# Engineering a minibinder for an Mth938-like protein

The target was an Mth938-like domain-containing protein from Alphaproteobacteria.

Target sequence: MRISELTWDGPPPIDGYGGGGFRLAGVFRPGGLLLTPAAAADWRVGAAPGEADFAPVIAEADAIDVLLVGMGTEIAFLDAGARSALEAAGIGVEVMSTGSACRTYNVLLSEGRRVAAALIAV

Starting binder sequence: SPYVDATGPYGSYRIEYDSPIEPSPRLLDELSAVTMTNLDPAEMARAFRAIVARETDPDDREVLREIAPGYEEIFPIWAAEYRRRQ

Backbone model:
């Protein structure tokens, strides 16, 4: 059994969610969250994000294999136009609840995968 | 070699172990909740130990036996950082 500390060149893993926001490296950020290899940013969207709301993700498409979309407390359908635009840019799209997206994001990040996350706060 | 990552607000650590047995998805979800639903490392330690105490699946029990010493080394590190931030 060996223990090693993990460090990150880009955004860190998500270490908490709820209360209308997310915790990154122990710091709470209210509102929605957009995580790409380049940055963590506020994601100001309603319950039904459209294609334009994913423009920052598509701008980094060359660095992203999969986007996780957290749609809130329960899974919801992602706008078909948004999914089509992401897939046309070569990004795999996985839609799930926000909690599941946080956990899956951390797993894929730890595996060295080229993952992004777009998360509606719960 | 299999591993479990202990992701938390006060640092994140990889616990590598020798057994080839992988944690189930359910166990990984429970372990993730230890840090995602608690802010105080004392509560995290209690939550982890409760997982160990109640687990009945033989494979997940073996994984917990392999990783528990790692978590027990990490909790004091997290507690010191938590205290420093107070």
């Amino acid at each position: 059994m060996r223990i090693s500390e993990l460090t990150w060149d880009g955004p860190p893993p998500i270490d908490g969610y709820g209360g209308g926001g997310f915790r990154l490296a122990g710091v709470f950020r209210p509102g929605g969250l957009l995580l790409t290899p380049a940055a963590a940013a506020d994601w100001r969207v309603g319950a039904a994000p459209g294609e334009a709301d994913f423009a920052p993700v598509i701008a980094e498409a060359d660095a992203i294999d999969v986007l996780l979309v957290g749609m809130g407390t329960e899974i919801a359908f992602l706008d078909a136009g948004a999914r089509s635009a992401l897939e046309a840019a070569g990004i795999g799209v996985e839609v799930m609840s926000t909690g599941s997206a946080c956990r899956t994001y951390n797993v894929l990040l730890s595996e060295g995968r080229r993952v992004a996350a777009a998360l509606i706060a719960v | 070699s299999p591993y479990v990552d202990a992701t938390g607000p006060y640092g994140s650590y990889r616990i590598e172990y020798d057994s080839p047995i992988e944690p189930s998805p359910r166990l990984l979800d429970e372990l993730s909740a230890v840090t995602m639903t608690n802010l105080d490392p004392a509560e995290m330690a209690r939550a982890f130990r409760a997982i160990v105490a109640r687990e009945t699946d033989p494979d997940d029990r073996e994984v917990l036996r392999e990783i528990a010493p790692g978590y027990e080394e990490i909790f004091p590190i997290w507690a010191a950082e938590y205290r420093r931030r107070q």

All structures and effects on binding described here were computed, and none has been tested by experiment.

## The helices against the target

The first candidate changed E to R at position 73, in the binder's third helix, where the glutamate rested against target I3. Predicted binding was about the same, and the starting design was retained. The arginine still lay against I3, although binder M36 lost its contact with target R103. This position probably used the hydrocarbon stem that both side chains share, with little regard for charge.

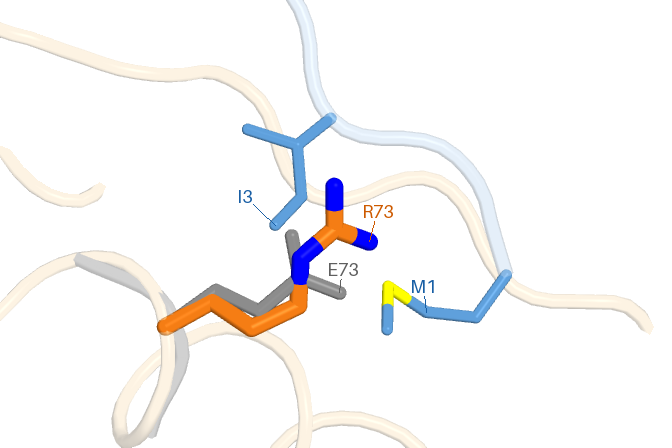
E to R at position 73, with the old side chain in gray, the new one in orange and target M1 and I3 in blue. Here and below, any dashes link polar atoms that lie close in one sampled model; the discussion ignores those that don't recur across predictions.

Next came M to R at position 36, in the first helix. The methionine nestled among target G16, Y17, C102 and R103. By the model, this candidate was far less likely to bind, and it was discarded. It could not be placed reliably on the target, so its contacts were unknown. A long, positively charged side chain may have been hard to accommodate so close to target R103.

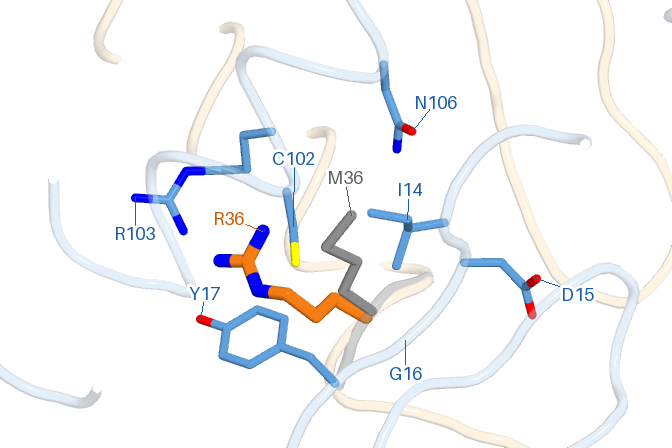
M to R at position 36, laid onto the earlier design's pose near target G16, Y17, C102 and R103.

The same methionine, with the same neighbours, was then changed from M to H at position 36. The modelled interaction held roughly steady, and methionine stayed. Histidine kept the contacts with target G16 and Y17 while giving up C102 and R103. A largely neutral ring thus appeared able to do much of the methionine's work against the target strand.

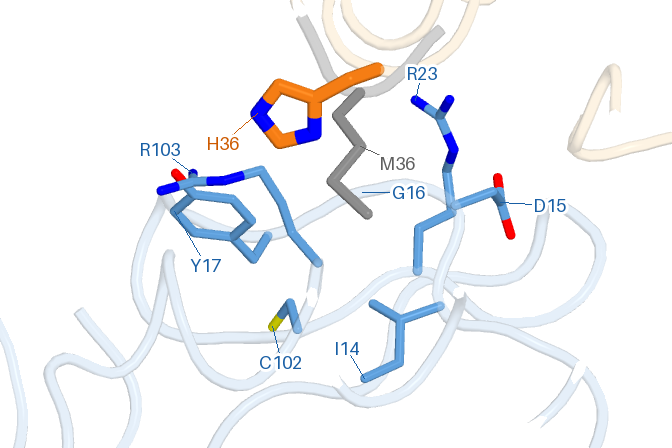
M to H at position 36, shown with target G16, Y17, R23, C102 and R103.

## The strands and their surroundings

One candidate combined P to K at position 9 with I to M at position 15. The proline, in the loop between the binder's strands, touched target D15, and the isoleucine, in the second strand, touched target M1. Predicted binding was much weaker, and neither replacement was kept. No dependable model of the complex emerged. Losing proline may have loosened the loop, or losing a branched side chain may have unsettled the strand, but the effects could not be separated.

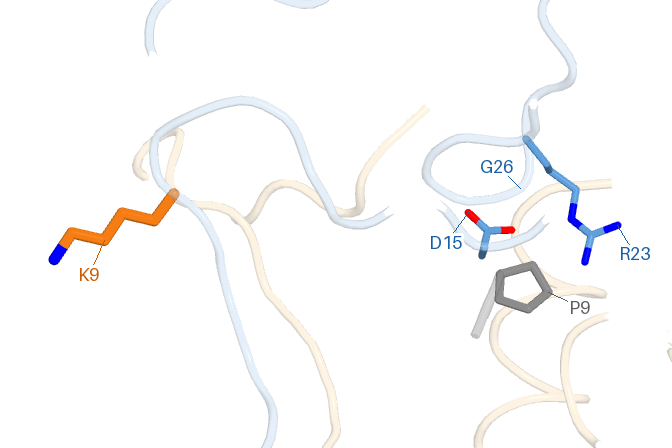
P to K at position 9, superimposed on the earlier design's pose with target D15, R23 and G26.

In the first strand, D to L at position 5 replaced an aspartate that lay against target L6 and hydrogen-bonded to target S110. The modelled interaction got stronger, making this the best design so far. Leucine spread across target L6, N106, V107 and S110, a partly nonpolar patch that probably suited it better than a charged group that is costly to strip of water. Elsewhere, binder Y3 and R14 gained hydrogen bonds to target E111 and S110, respectively, while binder T7, R14 and M36 lost their respective contacts with target P13, L6 and C102.

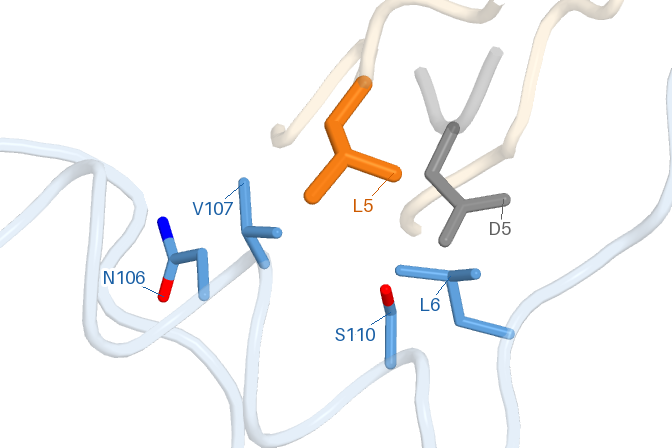
D to L at position 5, with target L6, N106, V107 and S110.

With L5 in place, the next replacement was T to V at position 7, where the threonine met target D15 and N106. Predicted binding was stronger, and V7 joined L5 in the best design so far. Valine preserved those contacts and also reached target P13. It resembles threonine in shape but carries a methyl in place of the hydroxyl, which likely made a better partner for the nonpolar proline ring.

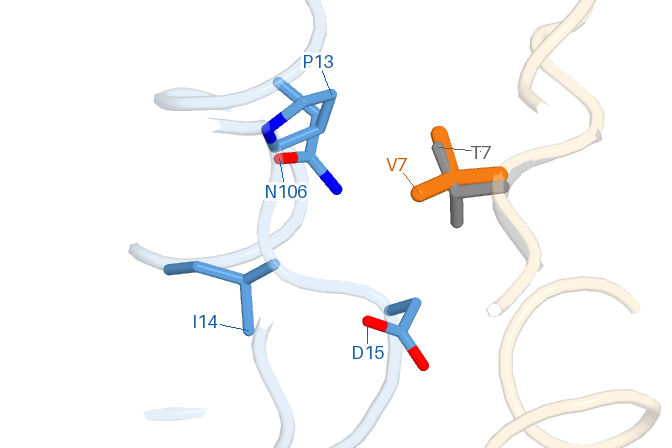
T to V at position 7, with target P13, I14, D15 and N106.

E to R at position 73 was tried again on this new background, in which the glutamate still touched target I3. The model rated binding about equally likely, so glutamate remained. Arginine made the same contact, again suggesting that charge mattered little here.

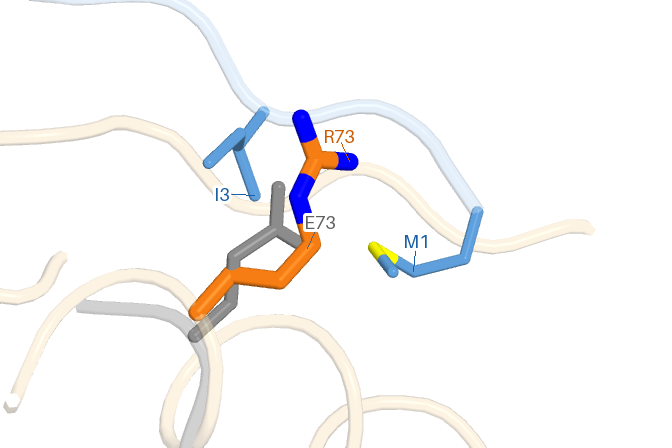
E to R at position 73, beside target M1 and I3.

Another candidate paired P to Y at position 9 with D to Y at position 29. The proline sat against target D15, and the aspartate, in the first helix, formed a salt bridge with target R103. The modelled interaction got much weaker, and the pair was dropped. Binder Y9 made a hydrogen bond to target D15 through its backbone and leaned on target A25 and G26, while binder Y29 lay against target R103. Binder R14 lost its hydrogen bonds to target S110, and binder L39 lost target R23. Removing the salt bridge was a plausible cause, but so was altering the loop.

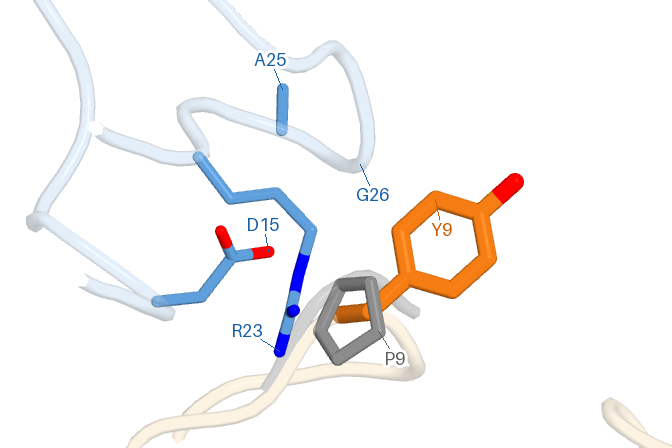
P to Y at position 9, with target D15, R23, A25 and G26.

P to A at position 58 altered a third-helix residue that had no consistent contact with the target. Predicted binding was essentially unchanged, and the proline was retained. Alanine made no lasting contact either, as expected of a site away from the interface.

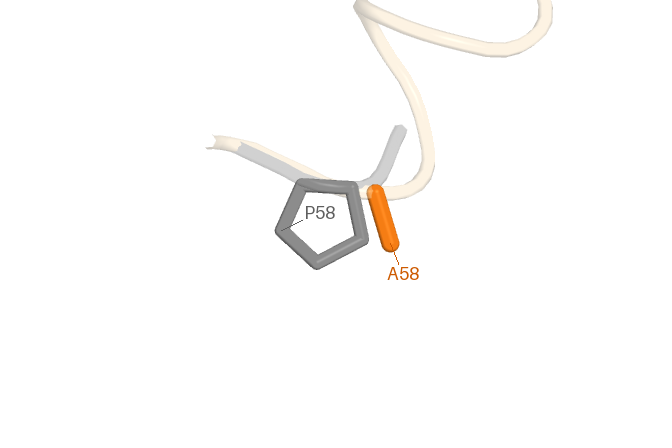
P to A at position 58, with no target residue near enough to draw.

## The strands and the helices beside them

L to T at position 5 was combined with T to K at position 35. The leucine covered target L6, N106, V107 and S110. The first-helix threonine hydrogen-bonded to the backbone of target D15 and, through its own backbone, to target R23. Binding became far less likely in the model, and both replacements were set aside. Binder T5 only grazed target L6 and V107, and K35 kept the bond to target R23 but not to D15. New contacts from binder Y3 to target V107, and from binder M36 to target R23 and F28, did not compensate. Threonine was probably too short to cover the patch, although the lysine may also have contributed.

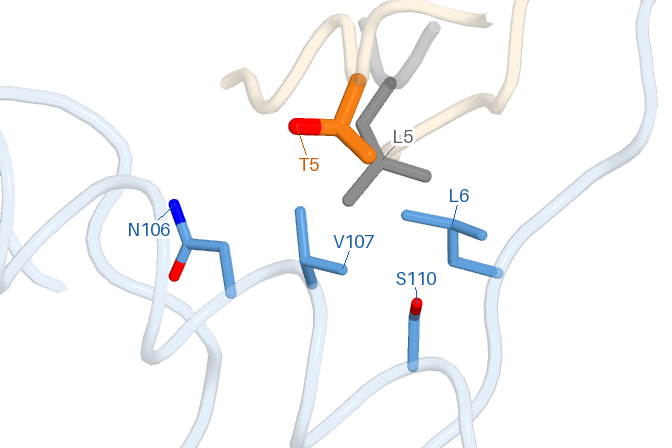
L to T at position 5, with target L6, N106, V107 and S110.

In the loop after the second strand, D to P at position 18 replaced a residue that just brushed target M1. The modelled interaction was about as strong as before, so aspartate stayed. Proline made the same marginal contact, and stiffening this loop apparently offered little.

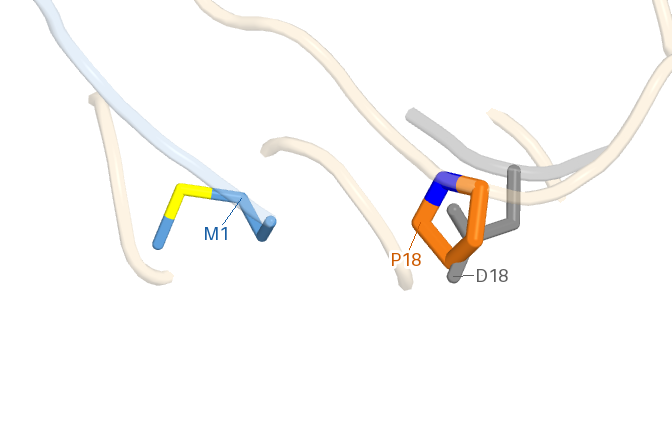
D to P at position 18, near target M1.

I to Y at position 15 changed an isoleucine that by now rested on both target M1 and I3. Predicted binding was much weaker, and isoleucine was kept. Tyrosine touched the same residues, but contacts shifted elsewhere. Binder P9 lost target D15, and binder E73 lost target I3. Binder M36 gave up target G16 while gaining I14, C102 and a backbone hydrogen bond with target Y17. The bulky ring may have fitted only by pushing the binder into a less favorable seat.

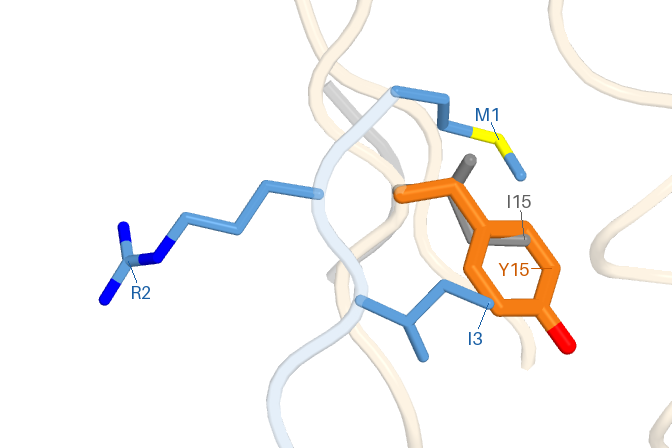
I to Y at position 15, with target M1, R2 and I3.

Y to M at position 71 concerned a third-helix tyrosine with no regular partner on the target. The candidate was about as likely to bind, by the model, and was not adopted. Methionine also found no partner, which probably explained the indifference, although binder P9 picked up a contact with target R23.

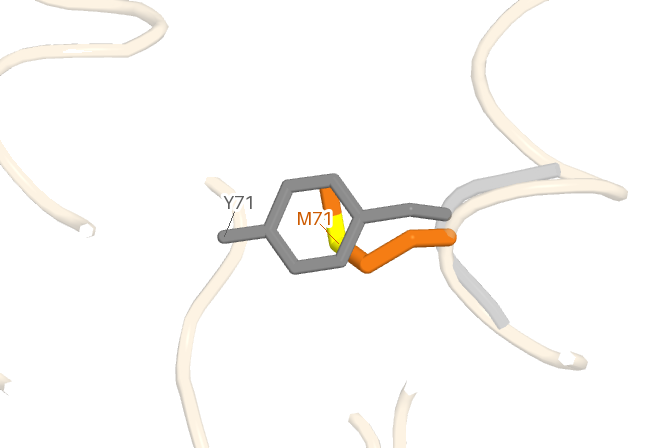
Y to M at position 71, with no target residue within drawing range.

T to V at position 35 changed the threonine that hydrogen-bonded to target R23 and to the backbone of target D15. Predicted binding stayed level, and threonine remained. Valine, which has no hydroxyl, lost the bond to D15 but kept the one from its backbone to R23. The hydroxyl's bond therefore seemed to add little.

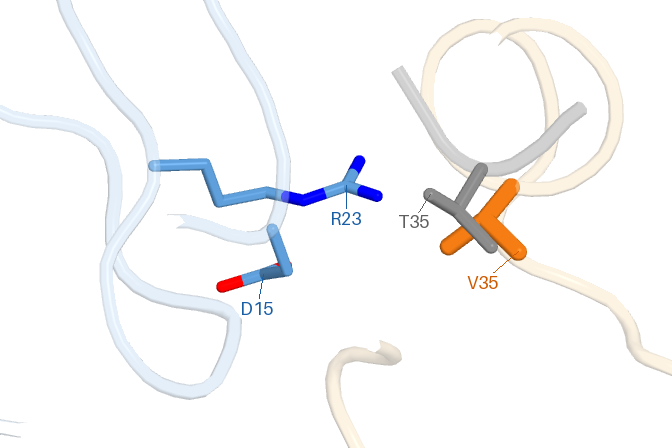
T to V at position 35, with target D15 and R23.

T to P at position 35 started from the same threonine and its bonds to target D15 and R23. There was no appreciable change in the modelled interaction, and the replacement was not carried forward. Proline also retained the backbone bond to R23, presumably because a carbonyl can accept a hydrogen bond whichever side chain accompanies it.

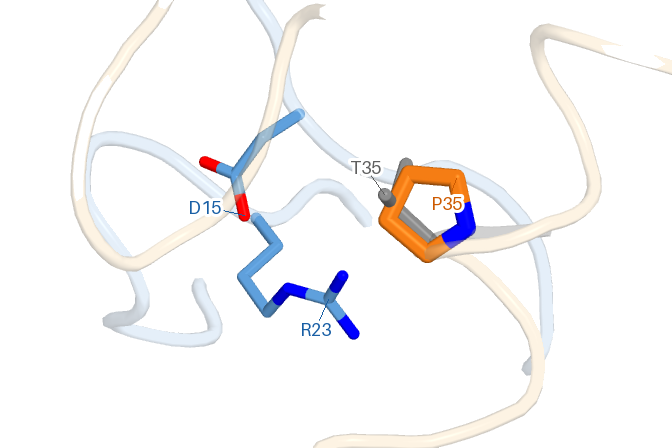
T to P at position 35, with target D15 and R23.

The following candidate joined I to V at position 15 with Y to K at position 17. The isoleucine lay across target M1 and I3, while binder Y17 only skimmed M1. Predicted binding was weaker, so the best design so far stood. Valine reached only target I3, and lysine made no persistent contact. Binder Y3 and R14 lost their hydrogen bonds to target E111 and S110, and binder E73 lost target I3. The shorter valine may have underfilled its site, but its effect was not isolated from that of the lysine.

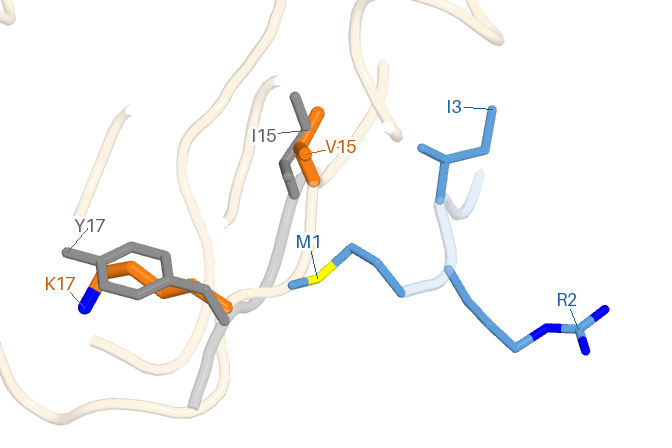
I to V at position 15 and Y to K at position 17, with target M1, R2 and I3.

## The rim of the interface

N to L at position 38 was made together with P to R at position 76. The asparagine, in the loop after the first helix, lightly touched target R23, and the third-helix proline had no sustained target contact. The modelled interaction got much stronger, and both replacements entered the best design so far. Neither new side chain engaged the target consistently. Binder S12, however, gained packing and a hydrogen bond with target W8, and binder D29 gained a hydrogen bond to target S100. Binder L5, P9 and S12 stopped packing against target S110, D15 and L6, respectively. Contacts at the replaced positions did not explain the gain. Either replacement might have acted through the binder's fold, for instance by relieving a helix of its proline.

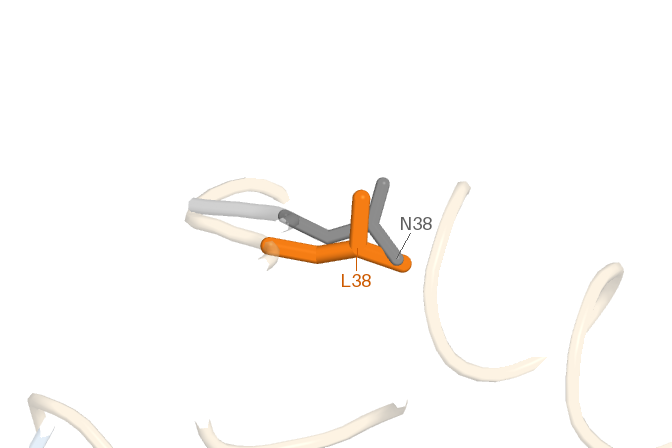
N to L at position 38, with the old binder laid onto the new pose and no target residue close enough to show.

On that background, P to M at position 69 replaced a third-helix proline that pressed against target M1. Predicted binding was much the same, and proline was kept. The new methionine made only glancing contact with target M1, suggesting that close packing from this position was dispensable.

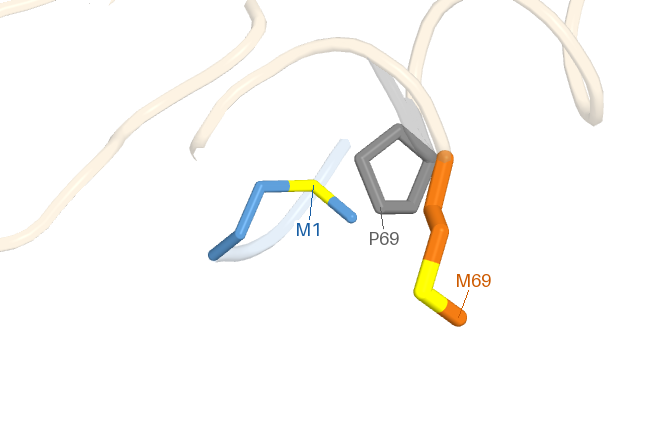
P to M at position 69, beside target M1.

## The interface as a whole

The best design overall carried D to L at position 5, T to V at position 7, N to L at position 38 and P to R at position 76. Its predicted binding was much stronger than that of the starting design, and its interface was modelled with confidence.

Final binder sequence: SPYVLAVGPYGSYRIEYDSPIEPSPRLLDELSAVTMTLLDPAEMARAFRAIVARETDPDDREVLREIAPGYEEIFRIWAAEYRRRQ

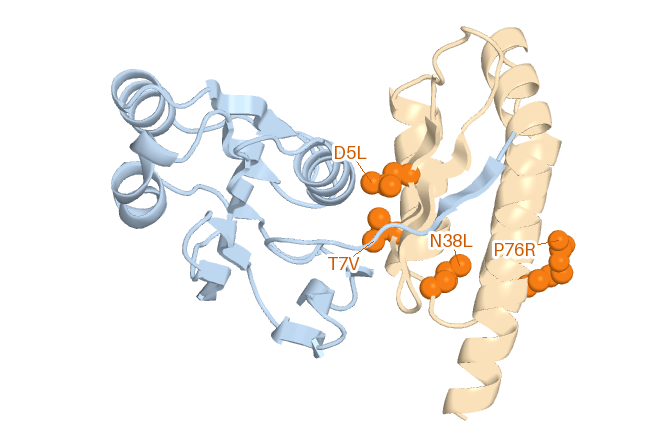
The final complex, with the target in pale blue, the binder in pale orange and the side chains that differ from the start as orange spheres.

The predictions favored a binder whose second strand paired with the target's backbone, joining binder S12, R14 and E16 to target L6, S4 and R2, with a salt bridge from E16 to R2. They also favored nonpolar side chains on the first strand: leucine at position 5 against target N106 and V107, and valine at position 7 against target P13, D15 and N106. Isoleucine best suited position 15, over target M1 and I3. In the first helix, position 36 accepted methionine or histidine against target G16 and Y17, while aspartate at position 29 engaged target S100 and R103. Binder L38 and R76 were favored as a pair, probably for indirect reasons.

The predictions argued against arginine at position 36 and tyrosine at position 15. Less certainly, because the replacements came in pairs, they discouraged shortening binder L5 or I15, replacing binder P9, or giving up the salt bridge from binder D29.